Engineer: One arginine catches my eye. It sits in a loop of the target, 50S ribosomal protein L25 from Buchnera aphidicola, with acidic side chains of my nanobody gathered around it.

Target sequence: MITINASKRNFCGTKNSRKLRLKNYFPSIIYGKKKSSILIQLKQDDILNLFNKNTLTNANFLIIIEDIQINVKLKEIQKHPFKNKFIHIDFVRI

Starting nanobody: QVQLVESGGGLAKPGGSLRLSCVATGTIRRNALLGWYRQAPGKDRELVAEIYGDRYIQYADSVKGRFTISRDDAKNAVYLQMSDLKSEDTAVYYCNIAWDDFDDDGVDYYNYWGQGTRVTVSS

Co-folded model of the target and the binder:
């Protein structure tokens, strides 16, 4: 079982606080199984390390968001064409 | 700051049709999650339909086959075509648009709701 730690997105609010842009994170989403989609973010280094150490084609993942655990598989990966950097990952519930 | 302007609500008879529109002041990103929610009196807000980029569309079971969500990126708009309306479709309908702004400097996230448009279906 391959585990991925994820966090919910912190949306820019009306509180007038400038936020430093989150560096080392990229957007991701969990959808499917007639449940509302979950907008998350992942750390670049965590996912790069995971992919470097494993063959992840058709693998099942357990995504942990605080105290919620969701079984998923990869649906789509978008990587930067020239940098070793993820742009977006879609997960689908299983 | 992005604003969402909803329109198209109103009174309909059972079996009728309405088209809800939600126009954003700004470009809707390809990876945006666009949704319509509704809230009937005394009930919790519920998902009606959502569309994520060009990859995923979902409908509540109660509206599947009757409602169609769509997006028009040139007009910065999301639509809900409602057909075969029923009395249980009576609710305030809310548009939701969420997206990311991701570049070499990092990422920011946005999530906006409209003010709602009332739909009433009465016999």
């Amino acid at each position: 079982m391959i585990t991925i730690n994820a966090s919910k997105r912190n949306f820019c609010g009306t509180k007038n606080s400038r936020k430093l842009r989150l560096k080392n994170y990229f957007p991701s989403i969990i959808y499917g199984k007639k449940k509302s989609s979950i907008l998350i973010q992942l750390k670049q280094d965590d996912i790069l390390n995971l992919f470097n150490k494993n063959t992840l084609t058709n693998a099942n993942f357990l995504i942990i968001i605080e105290d919620i655990q969701i079984n998923v598989k990869l649906k789509e990966i978008q990587k930067h064409p020239f940098k070793n950097k993820f742009i977006h990952i879609d997960f689908v519930r299983i | 700051q992005v604003q969402l302007v909803e329109s198209g609500g109103g009174l309909a008879k059972p079996g009728g049709s309405l088209r809800l529109s939600c126009v954003a002041t700004g470009t809707i990103r390809r990876n945006a999650l666009l949704g319509w929610y509704r809230q009937a009196p005394g009930k919790d807000r519920e998902l009606v339909a959502e569309i994520y980029g060009d990859r995923y569309i979902q409908y509540a079971d109660s509206v599947k086959g009757r409602f169609t969500i769509s997006r028009d990126d040139a007009k910065n708009a999301v639509y809900l075509q409602m057909s075969d309306l029923k009395s249980e479709d009576t609710a305030v309908y809310y548009c939701n648009i969420a997206w990311d702004d991701f570049d070499d400097d990092g990422v920011d996230y946005y999530n906006y709701w409209g003010q709602g448009t009332r739909v009433t279906v009465s016999s």

Which residue is it, and what else does the nanobody touch?

Analyst: It is the target's Arg21, counting sequentially along each chain rather than by an antibody scheme. Binder residues Asp101, Asp103 and Asp108, all in CDR3, form salt bridges with it. Nearby, binder Tyr109 lies over the target's Arg9, Phe11 and Pro27. CDR2 covers another stretch: Tyr52 and Tyr56 pack on the target's Tyr31, while Arg55 pairs with Glu76 and Asp90, acidic residues in a largely basic site. All of this is computed, structures and outcomes alike; no assay stands behind any of it.

Engineer: Start with CDR3. Does Asp105Gln reduce the binder's affinity for the target?

Analyst: No, it is predicted to leave it about as is, so the starting design stays the running best. Asp105 only grazes the target's Arg21 and Lys23, and Gln105 does the same. Elsewhere, Asn31 loses its packing on His88. With so little contact at 105, giving up the negative charge probably costs little.

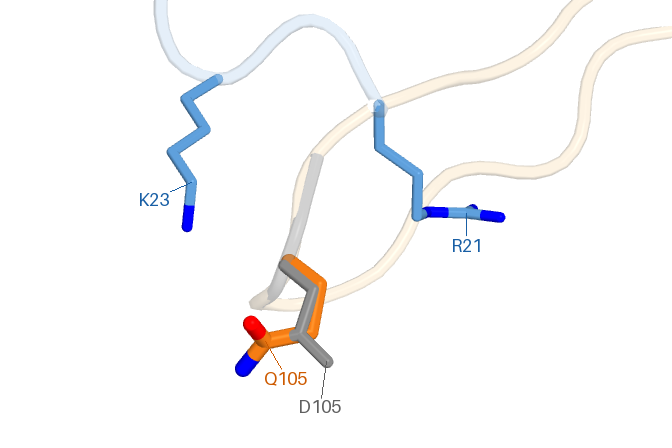
Asp105Gln beside the target's Arg21 and Lys23, with the old side chain gray, the new one orange and the target blue. These views use one predicted model apiece and draw its polar contacts as dashes; only those that persist from model to model count as bonds in the text.

Engineer: Next, Arg55Lys, Tyr56Ile and Asn111Leu together. Is that something I'd regret ordering, binding-wise?

Analyst: Probably; predicted binding gets far worse, and the starting design stays. Arg55 has its salt bridges to Glu76 and Asp90, Tyr56 packs on Tyr31 and hydrogen-bonds to the backbone of Gly32, and Asn111 packs on Phe11. The variant's placement is too uncertain to read new contacts. Isoleucine's side chain cannot hydrogen-bond, which may contribute, but the three mutations can't be separated.

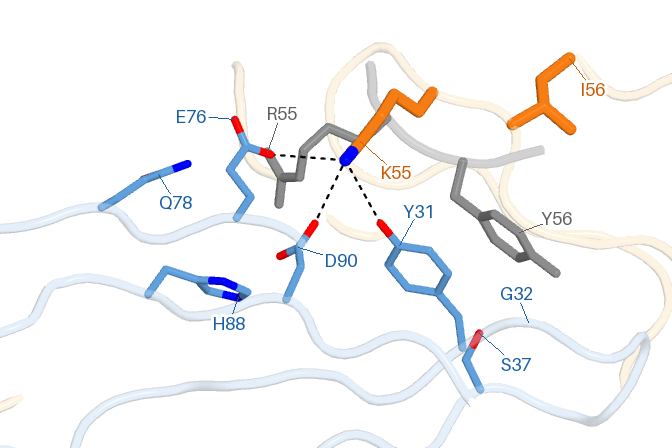
Arg55Lys and Tyr56Ile near the target's Tyr31, Gly32, Glu76 and Asp90.

Engineer: With respect to the target, is the Tyr56Ile plus Tyr109Arg variant predicted to be an improvement on the running best?

Analyst: No, a large step backward, so it is dropped. Tyr109 packs on Arg9, Asn10, Phe11, Pro27 and Gln41, and also hydrogen-bonds to Gln41. The model gives no dependable position for the variant. Replacing an aromatic ring with a charged chain beside the target's Arg9 looks unfavorable, though Tyr56Ile may share the blame.

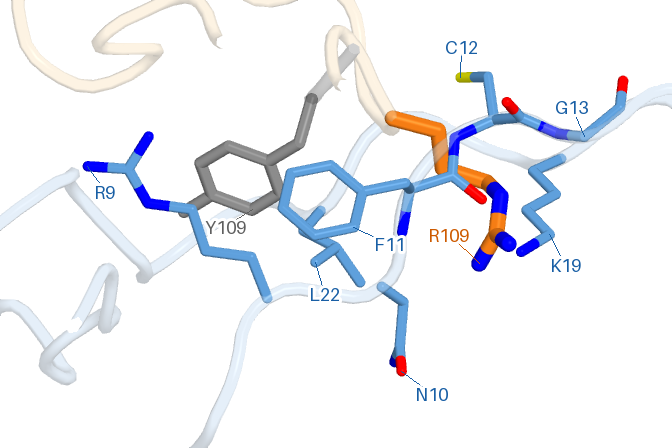
Tyr109Arg, laid onto the earlier design's pose, near the target's Arg9, Phe11 and Cys12.

Engineer: How does Gln58Tyr, alone, alter the interaction between the binder and the target?

Analyst: The interaction is predicted to be enhanced, and this design becomes the running best. In CDR2, Gln58 hydrogen-bonds to the backbone of Lys34 and Lys35 and packs on Lys34. Tyr58 gives up those bonds but packs on Lys34, Lys35 and Ser36. A larger, aromatic side chain probably covers this stretch better. Nearby, Tyr52 trades its contacts with His88 for a hydrogen bond to Asp90.

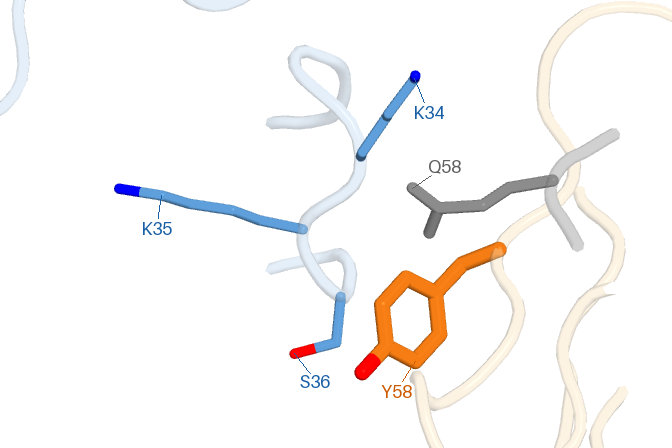
Gln58Tyr beside the target's Lys34, Lys35 and Ser36.

Engineer: Onto that goes a triple: Tyr52Phe, Asp103Tyr and Tyr109Phe. Does it reduce affinity?

Analyst: No, it is predicted to raise it, and all three mutations are carried forward. Phe52 loses the hydrogen bond to Asp90 but packs on Ile29, Tyr31 and His88. Tyr103 replaces a salt bridge to Arg21 with packing on it. Phe109 loses the hydrogen bond to Gln41 yet still packs on Arg9, Pro27 and Gln41, and adds Leu22. Aromatic cover may outweigh the lost polar contacts here, but the design doesn't show which mutation matters most.

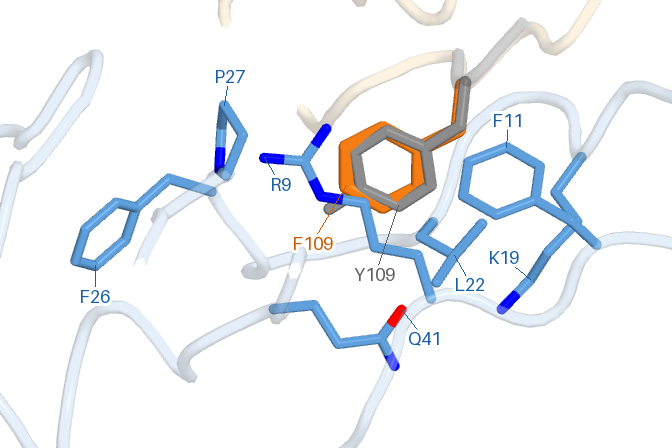
Tyr109Phe among the target's Arg9, Phe11, Leu22, Pro27 and Gln41.

Engineer: Would I regret ordering Tyr56Phe, Tyr58Trp and Tyr110Leu?

Analyst: Probably; binding is predicted to be far worse, and the running best holds. There, Tyr56 packs on Tyr31 and Ser37 and its side chain hydrogen-bonds to the backbone of Lys35 and Ser37. Tyr58 covers Lys34 to Ser36, and Tyr110 packs on Arg18 and Leu20. The variant can't be placed reliably. Phe56 has no hydroxyl for those hydrogen bonds, a possible factor among three.

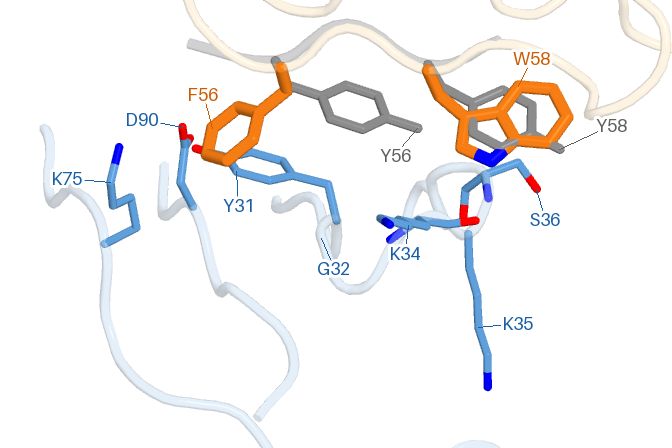
Tyr56Phe and Tyr58Trp, laid onto the earlier design's pose, near the target's Tyr31, Lys34, Lys35 and Ser36.

Engineer: Is Leu33Met with Tyr103Arg predicted to be an improvement on the running best?

Analyst: No, it is a large step backward and is set aside. In CDR1, Leu33 packs on the target's Leu39; Met33 merely brushes Ile29 and Ser37. Arg103 still packs on Arg21, as Tyr103 does, but now brings like charge close to it. Repulsion there is a plausible cost, with the lost Leu39 contact as another suspect.

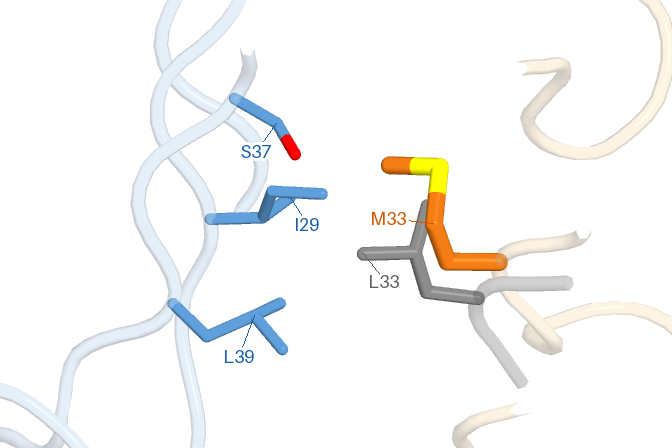
Leu33Met near the target's Ile29, Ser37 and Leu39.

Engineer: Asp105Gln again, now on the improved background. How does it alter the interaction?

Analyst: It is predicted to leave the interaction essentially unaltered, so the running best doesn't change. Asp105 skims Arg21, Leu22, Lys23 and Asn24; Gln105 skims only Arg21 and Lys23. As before, a residue with such slight contact probably has little to lose.

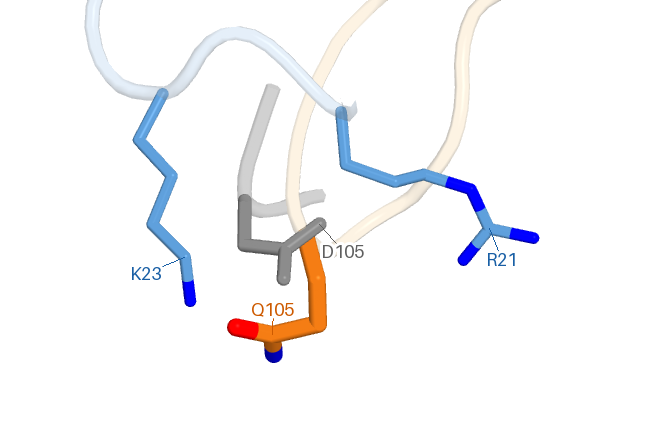
Asp105Gln on the improved background, beside the target's Arg21 and Lys23.

Engineer: Does pairing Phe52Ile with Tyr110Lys reduce affinity?

Analyst: Yes, the prediction is a large reduction, and neither mutation is kept. Phe52 packs on Ile29, Tyr31 and His88, whereas Ile52 keeps only Tyr31. Tyr110 packs on Arg18 and Leu20, whereas Lys110 has no lasting contact. The whole binder shifts, and Asn31 and Leu33 lose their contacts with Gln78, His88 and Leu39. Asp100 gains a salt bridge to Arg9, evidently not enough to compensate. Isoleucine's smaller, non-aromatic side chain probably covers less, but the pair isn't separated.

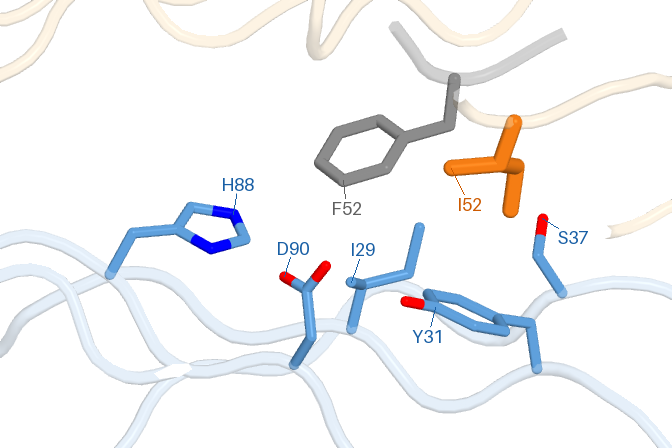
Phe52Ile near the target's Ile29, Tyr31, His88 and Asp90.

Engineer: Is Asn31Met with Tyr56Val one I'd regret?

Analyst: Probably; predicted binding is much worse, and the running best stands. Asn31 in CDR1 hydrogen-bonds to Gln78 and packs on His88, while Tyr56 has its Tyr31 and Ser37 contacts and its backbone hydrogen bonds. No trustworthy pose shows what replaces them. Neither new side chain can readily restore the lost hydrogen bonds, which may be part of the problem.

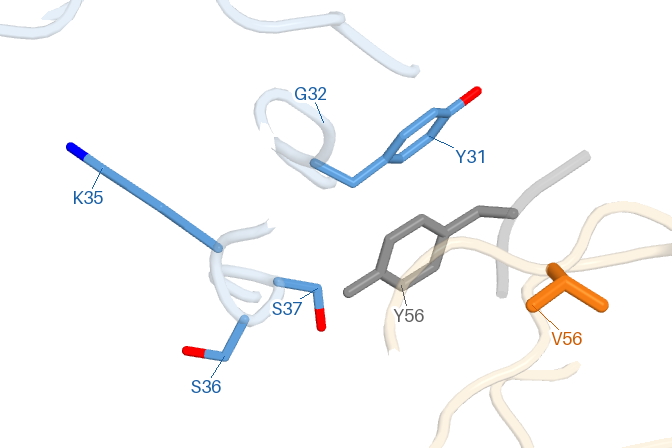
Tyr56Val near the target's Tyr31, Gly32, Lys35 and Ser37.

Engineer: Now three in CDR3: Tyr103Arg, Asp104Tyr and Gly106Arg. An improvement?

Analyst: No, a clear step backward by prediction, so none is adopted. Arg103 loses steady contact with the target. Asp104 has a salt bridge to Lys83; Tyr104 only packs on that lysine. Gly106 hardly meets the target, while Arg106 packs on Arg21. Removing a negative charge and adding two positive ones suits this basic surface poorly, I'd infer, though the shares are unknown.

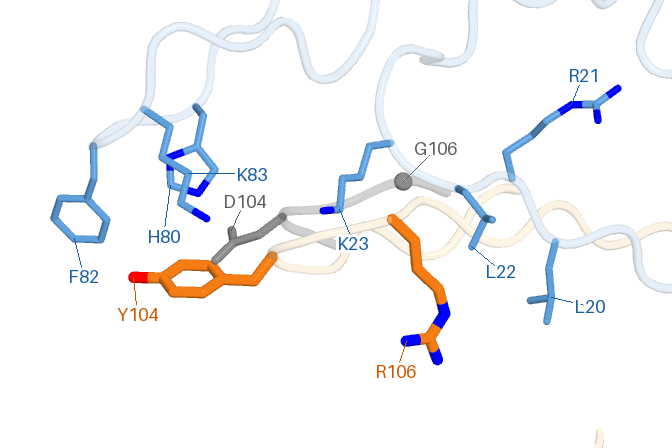
Asp104Tyr and Gly106Arg near the target's Arg21, Leu22, Lys23 and Lys83.

Engineer: Back to CDR2. How does Tyr58His alter the interaction?

Analyst: It is predicted to leave it roughly unaltered, and the running best keeps its tyrosine. Tyr58 packs on Lys34, Lys35 and Ser36; His58 keeps the last two and loses Lys34. Histidine is also aromatic, which may be why the swap is tolerated.

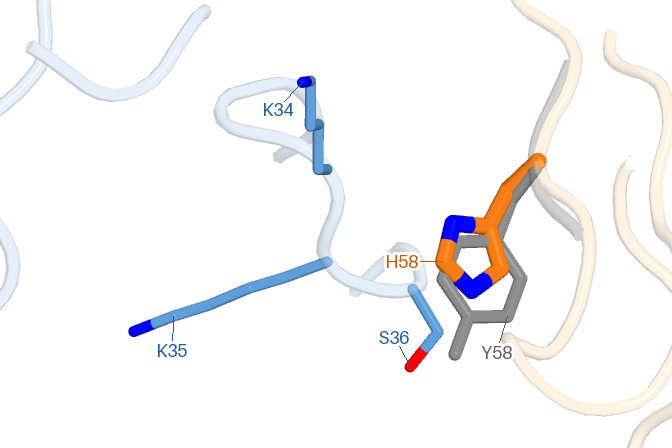
Tyr58His beside the target's Lys34, Lys35 and Ser36.

Engineer: Does Asn31Phe plus Asn111Tyr reduce affinity?

Analyst: Yes, plainly, by prediction, and the pair is discarded. Phe31 packs on Gln78 and His88 but loses Asn31's hydrogen bond to Gln78, which its nonpolar side chain can't replace. Tyr111 keeps Asn111's packing on Phe11 and its backbone-to-backbone hydrogen bond with Ser17. The contacts make position 31 the likelier culprit, without proving it.

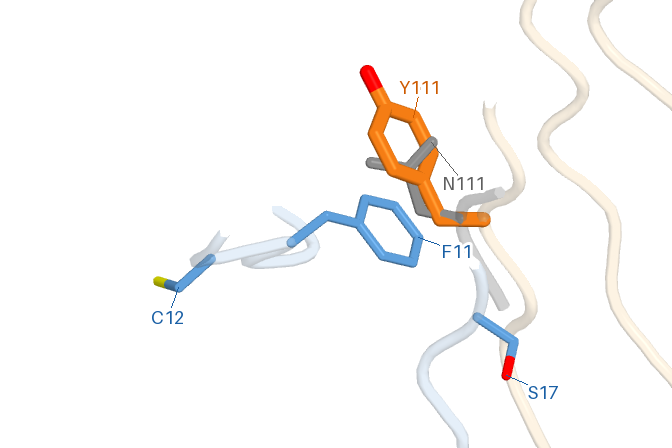
Asn111Tyr near the target's Phe11, Cys12 and Ser17.

Engineer: Tyr56Trp, Tyr58Arg and Gly106Ala: something to regret?

Analyst: Probably; the model expects far worse binding, and the running best remains. Tyr56 and Tyr58 carry the contacts from Tyr31 to Ser37, while Gly106 sits at the edge of the loop around Arg21. The new pose is too unsure to interpret. Arg58 would put positive charge beside Lys34 and Lys35, one likely cost among several possible ones.

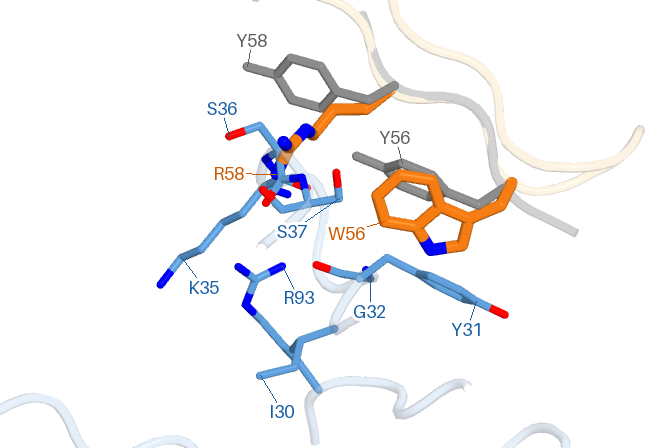
Tyr56Trp and Tyr58Arg, laid onto the earlier design's pose, near the target's Tyr31, Lys35 and Ser37.

Engineer: Is Tyr103Gln with Phe109Glu predicted to be an improvement?

Analyst: No, a large step backward; the running best is unchanged. Gln103 loses the packing on Arg21. Glu109 gains a salt bridge to Arg18 but gives up packing on Arg9, Pro27 and Gln41, plus the backbone hydrogen bond with Lys19. Val107 also loses its backbone hydrogen bond with Leu22. One new charge pair probably can't repay that much lost contact.

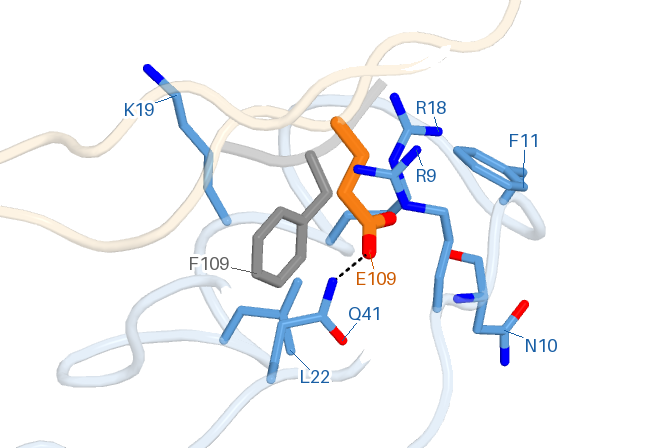
Phe109Glu near the target's Arg9, Phe11, Arg18, Leu22 and Gln41.

Engineer: How do Tyr58Glu, Tyr103Glu and Asn111Met together alter the interaction?

Analyst: The interaction is predicted to be greatly diminished, so all three are rejected. Glu58 packs only on Lys34, Glu103 scarcely reaches Arg21, and Met111 keeps Phe11 but loses the backbone hydrogen bond with Ser17. Acidic side chains might seem ideal near lysine and arginine, yet no salt bridge appears at either site. Lost aromatic packing is a reasonable explanation, not an isolated one.

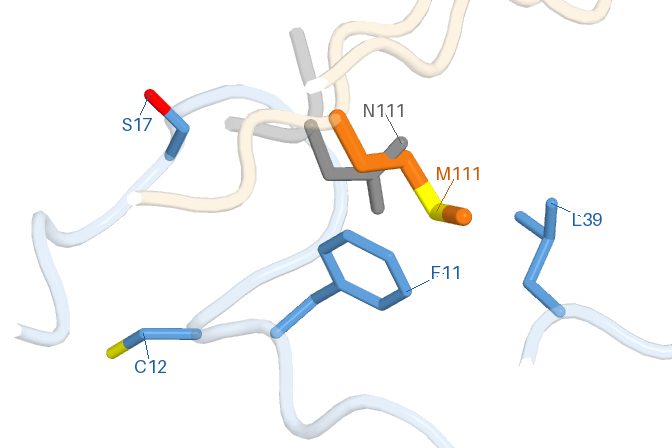
Asn111Met near the target's Phe11, Cys12, Ser17 and Leu39.

Engineer: Does Tyr56Asp with Tyr110Met reduce affinity?

Analyst: Yes, severely, according to the prediction, and the running best survives. Tyr56 packs on Tyr31 and Ser37 and hydrogen-bonds to the backbone of Lys35 and Ser37; Tyr110 packs on Arg18 and Leu20. The variant has no reliable placement. Aspartate lacks an aromatic ring to lay against Tyr31, which may matter, but Tyr110Met is also in play.

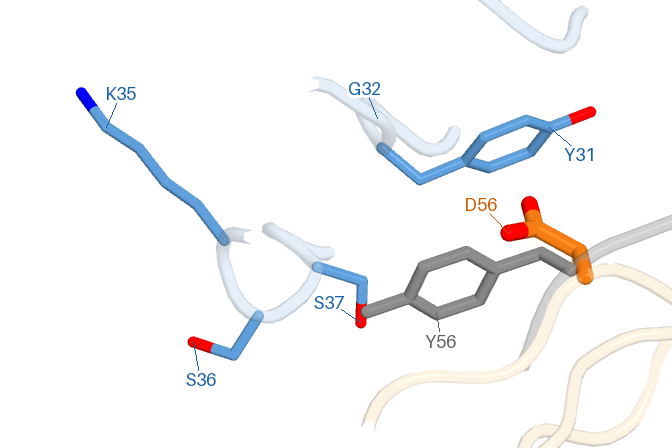
Tyr56Asp near the target's Tyr31, Gly32, Lys35 and Ser37.

Engineer: Would I regret Trp99Met combined with Asp105Gln?

Analyst: No, binding is predicted to improve, and both mutations join the running best. Neither Trp99 nor Met99 touches the target steadily, and Gln105 still only grazes Arg21 and Lys23. Elsewhere, Gln1 gains a hydrogen bond to the backbone of Thr14, and Phe102 now packs on Phe26 and Pro27 but loses Lys85. Asp105Gln alone made little difference on this same background, so the gain seems to need Trp99Met, alone or in combination. The direct contacts don't explain why.

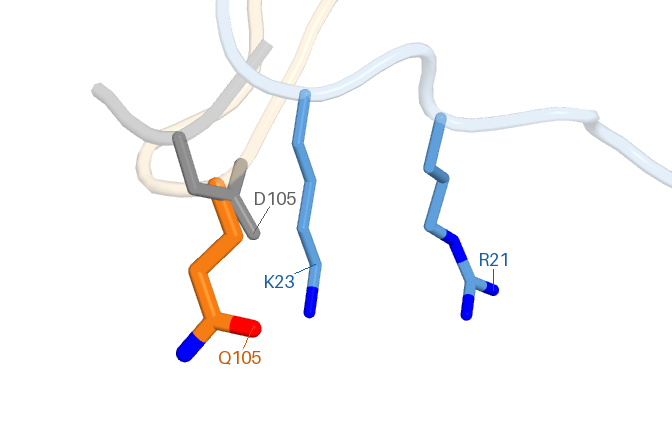
Asp105Gln, from the design that also carries Trp99Met, beside the target's Arg21 and Lys23.

Engineer: Last, Phe52Tyr with Asn111Gly. An improvement on the running best?

Analyst: No, a clear step backward by prediction, and neither is kept. Tyr52 regains the hydrogen bond to Asp90 but loses packing on His88. Gly111 has a backbone hydrogen bond with Ser17 but no longer packs on Phe11. Glycine has no side chain to cover that ring, a probable cost, though Phe52Tyr may add its own.

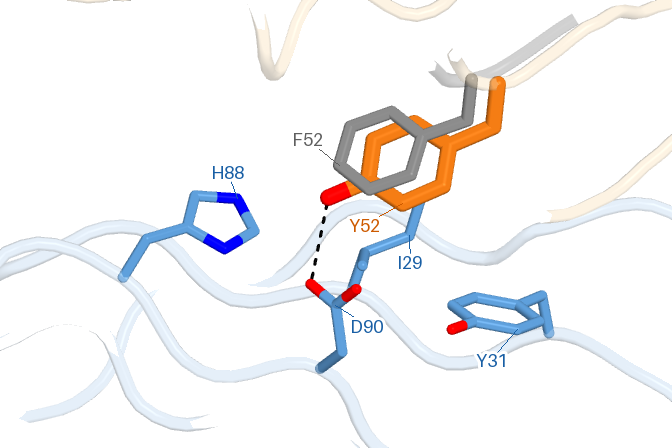
Phe52Tyr near the target's Ile29, Tyr31, His88 and Asp90.

Engineer: So which design finishes on top?

Analyst: The one with Tyr52Phe, Gln58Tyr, Trp99Met, Asp103Tyr, Asp105Gln and Tyr109Phe, predicted to bind far better than the start.

Final nanobody: QVQLVESGGGLAKPGGSLRLSCVATGTIRRNALLGWYRQAPGKDRELVAEIFGDRYIYYADSVKGRFTISRDDAKNAVYLQMSDLKSEDTAVYYCNIAMDDFYDQGVDFYNYWGQGTRVTVSS

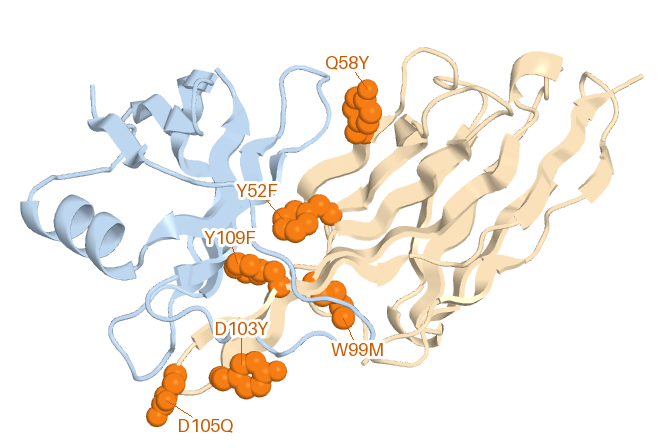
The whole final complex, target pale blue and binder pale orange, with side chains that differ from the start as orange spheres.

Engineer: What does this target want from a binder?

Analyst: The predictions favor aromatic side chains at several binder positions. At 58, tyrosine beats glutamine in a direct comparison and histidine does about as well, over Lys35 and Ser36. At 109, tyrosine or phenylalanine suits the surface around Arg9, Pro27 and Gln41, while designs with arginine or glutamate there fare badly. At 52, phenylalanine covers Ile29, Tyr31 and His88; tyrosine also served in earlier running bests.

Tyr56 looks worth keeping for both its ring and its hydrogen bonds: every design that replaces it does much worse, though always with other mutations aboard. The same caution applies to Asn31, Leu33, Arg55, Tyr103, Tyr110 and Asn111, whose replacements appear only in losing combinations. Arg55 supplies the positive charge that Glu76 and Asp90 call for, and Asp104 can pair with Lys83.

Avoid adding positive charge near Arg21 or Lys34 and Lys35. Don't assume an acid is the remedy, either: glutamate at 58, 103 or 109 appears only in designs predicted to be much worse. Position 105 is forgiving, and Trp99Met deserves a test on its own.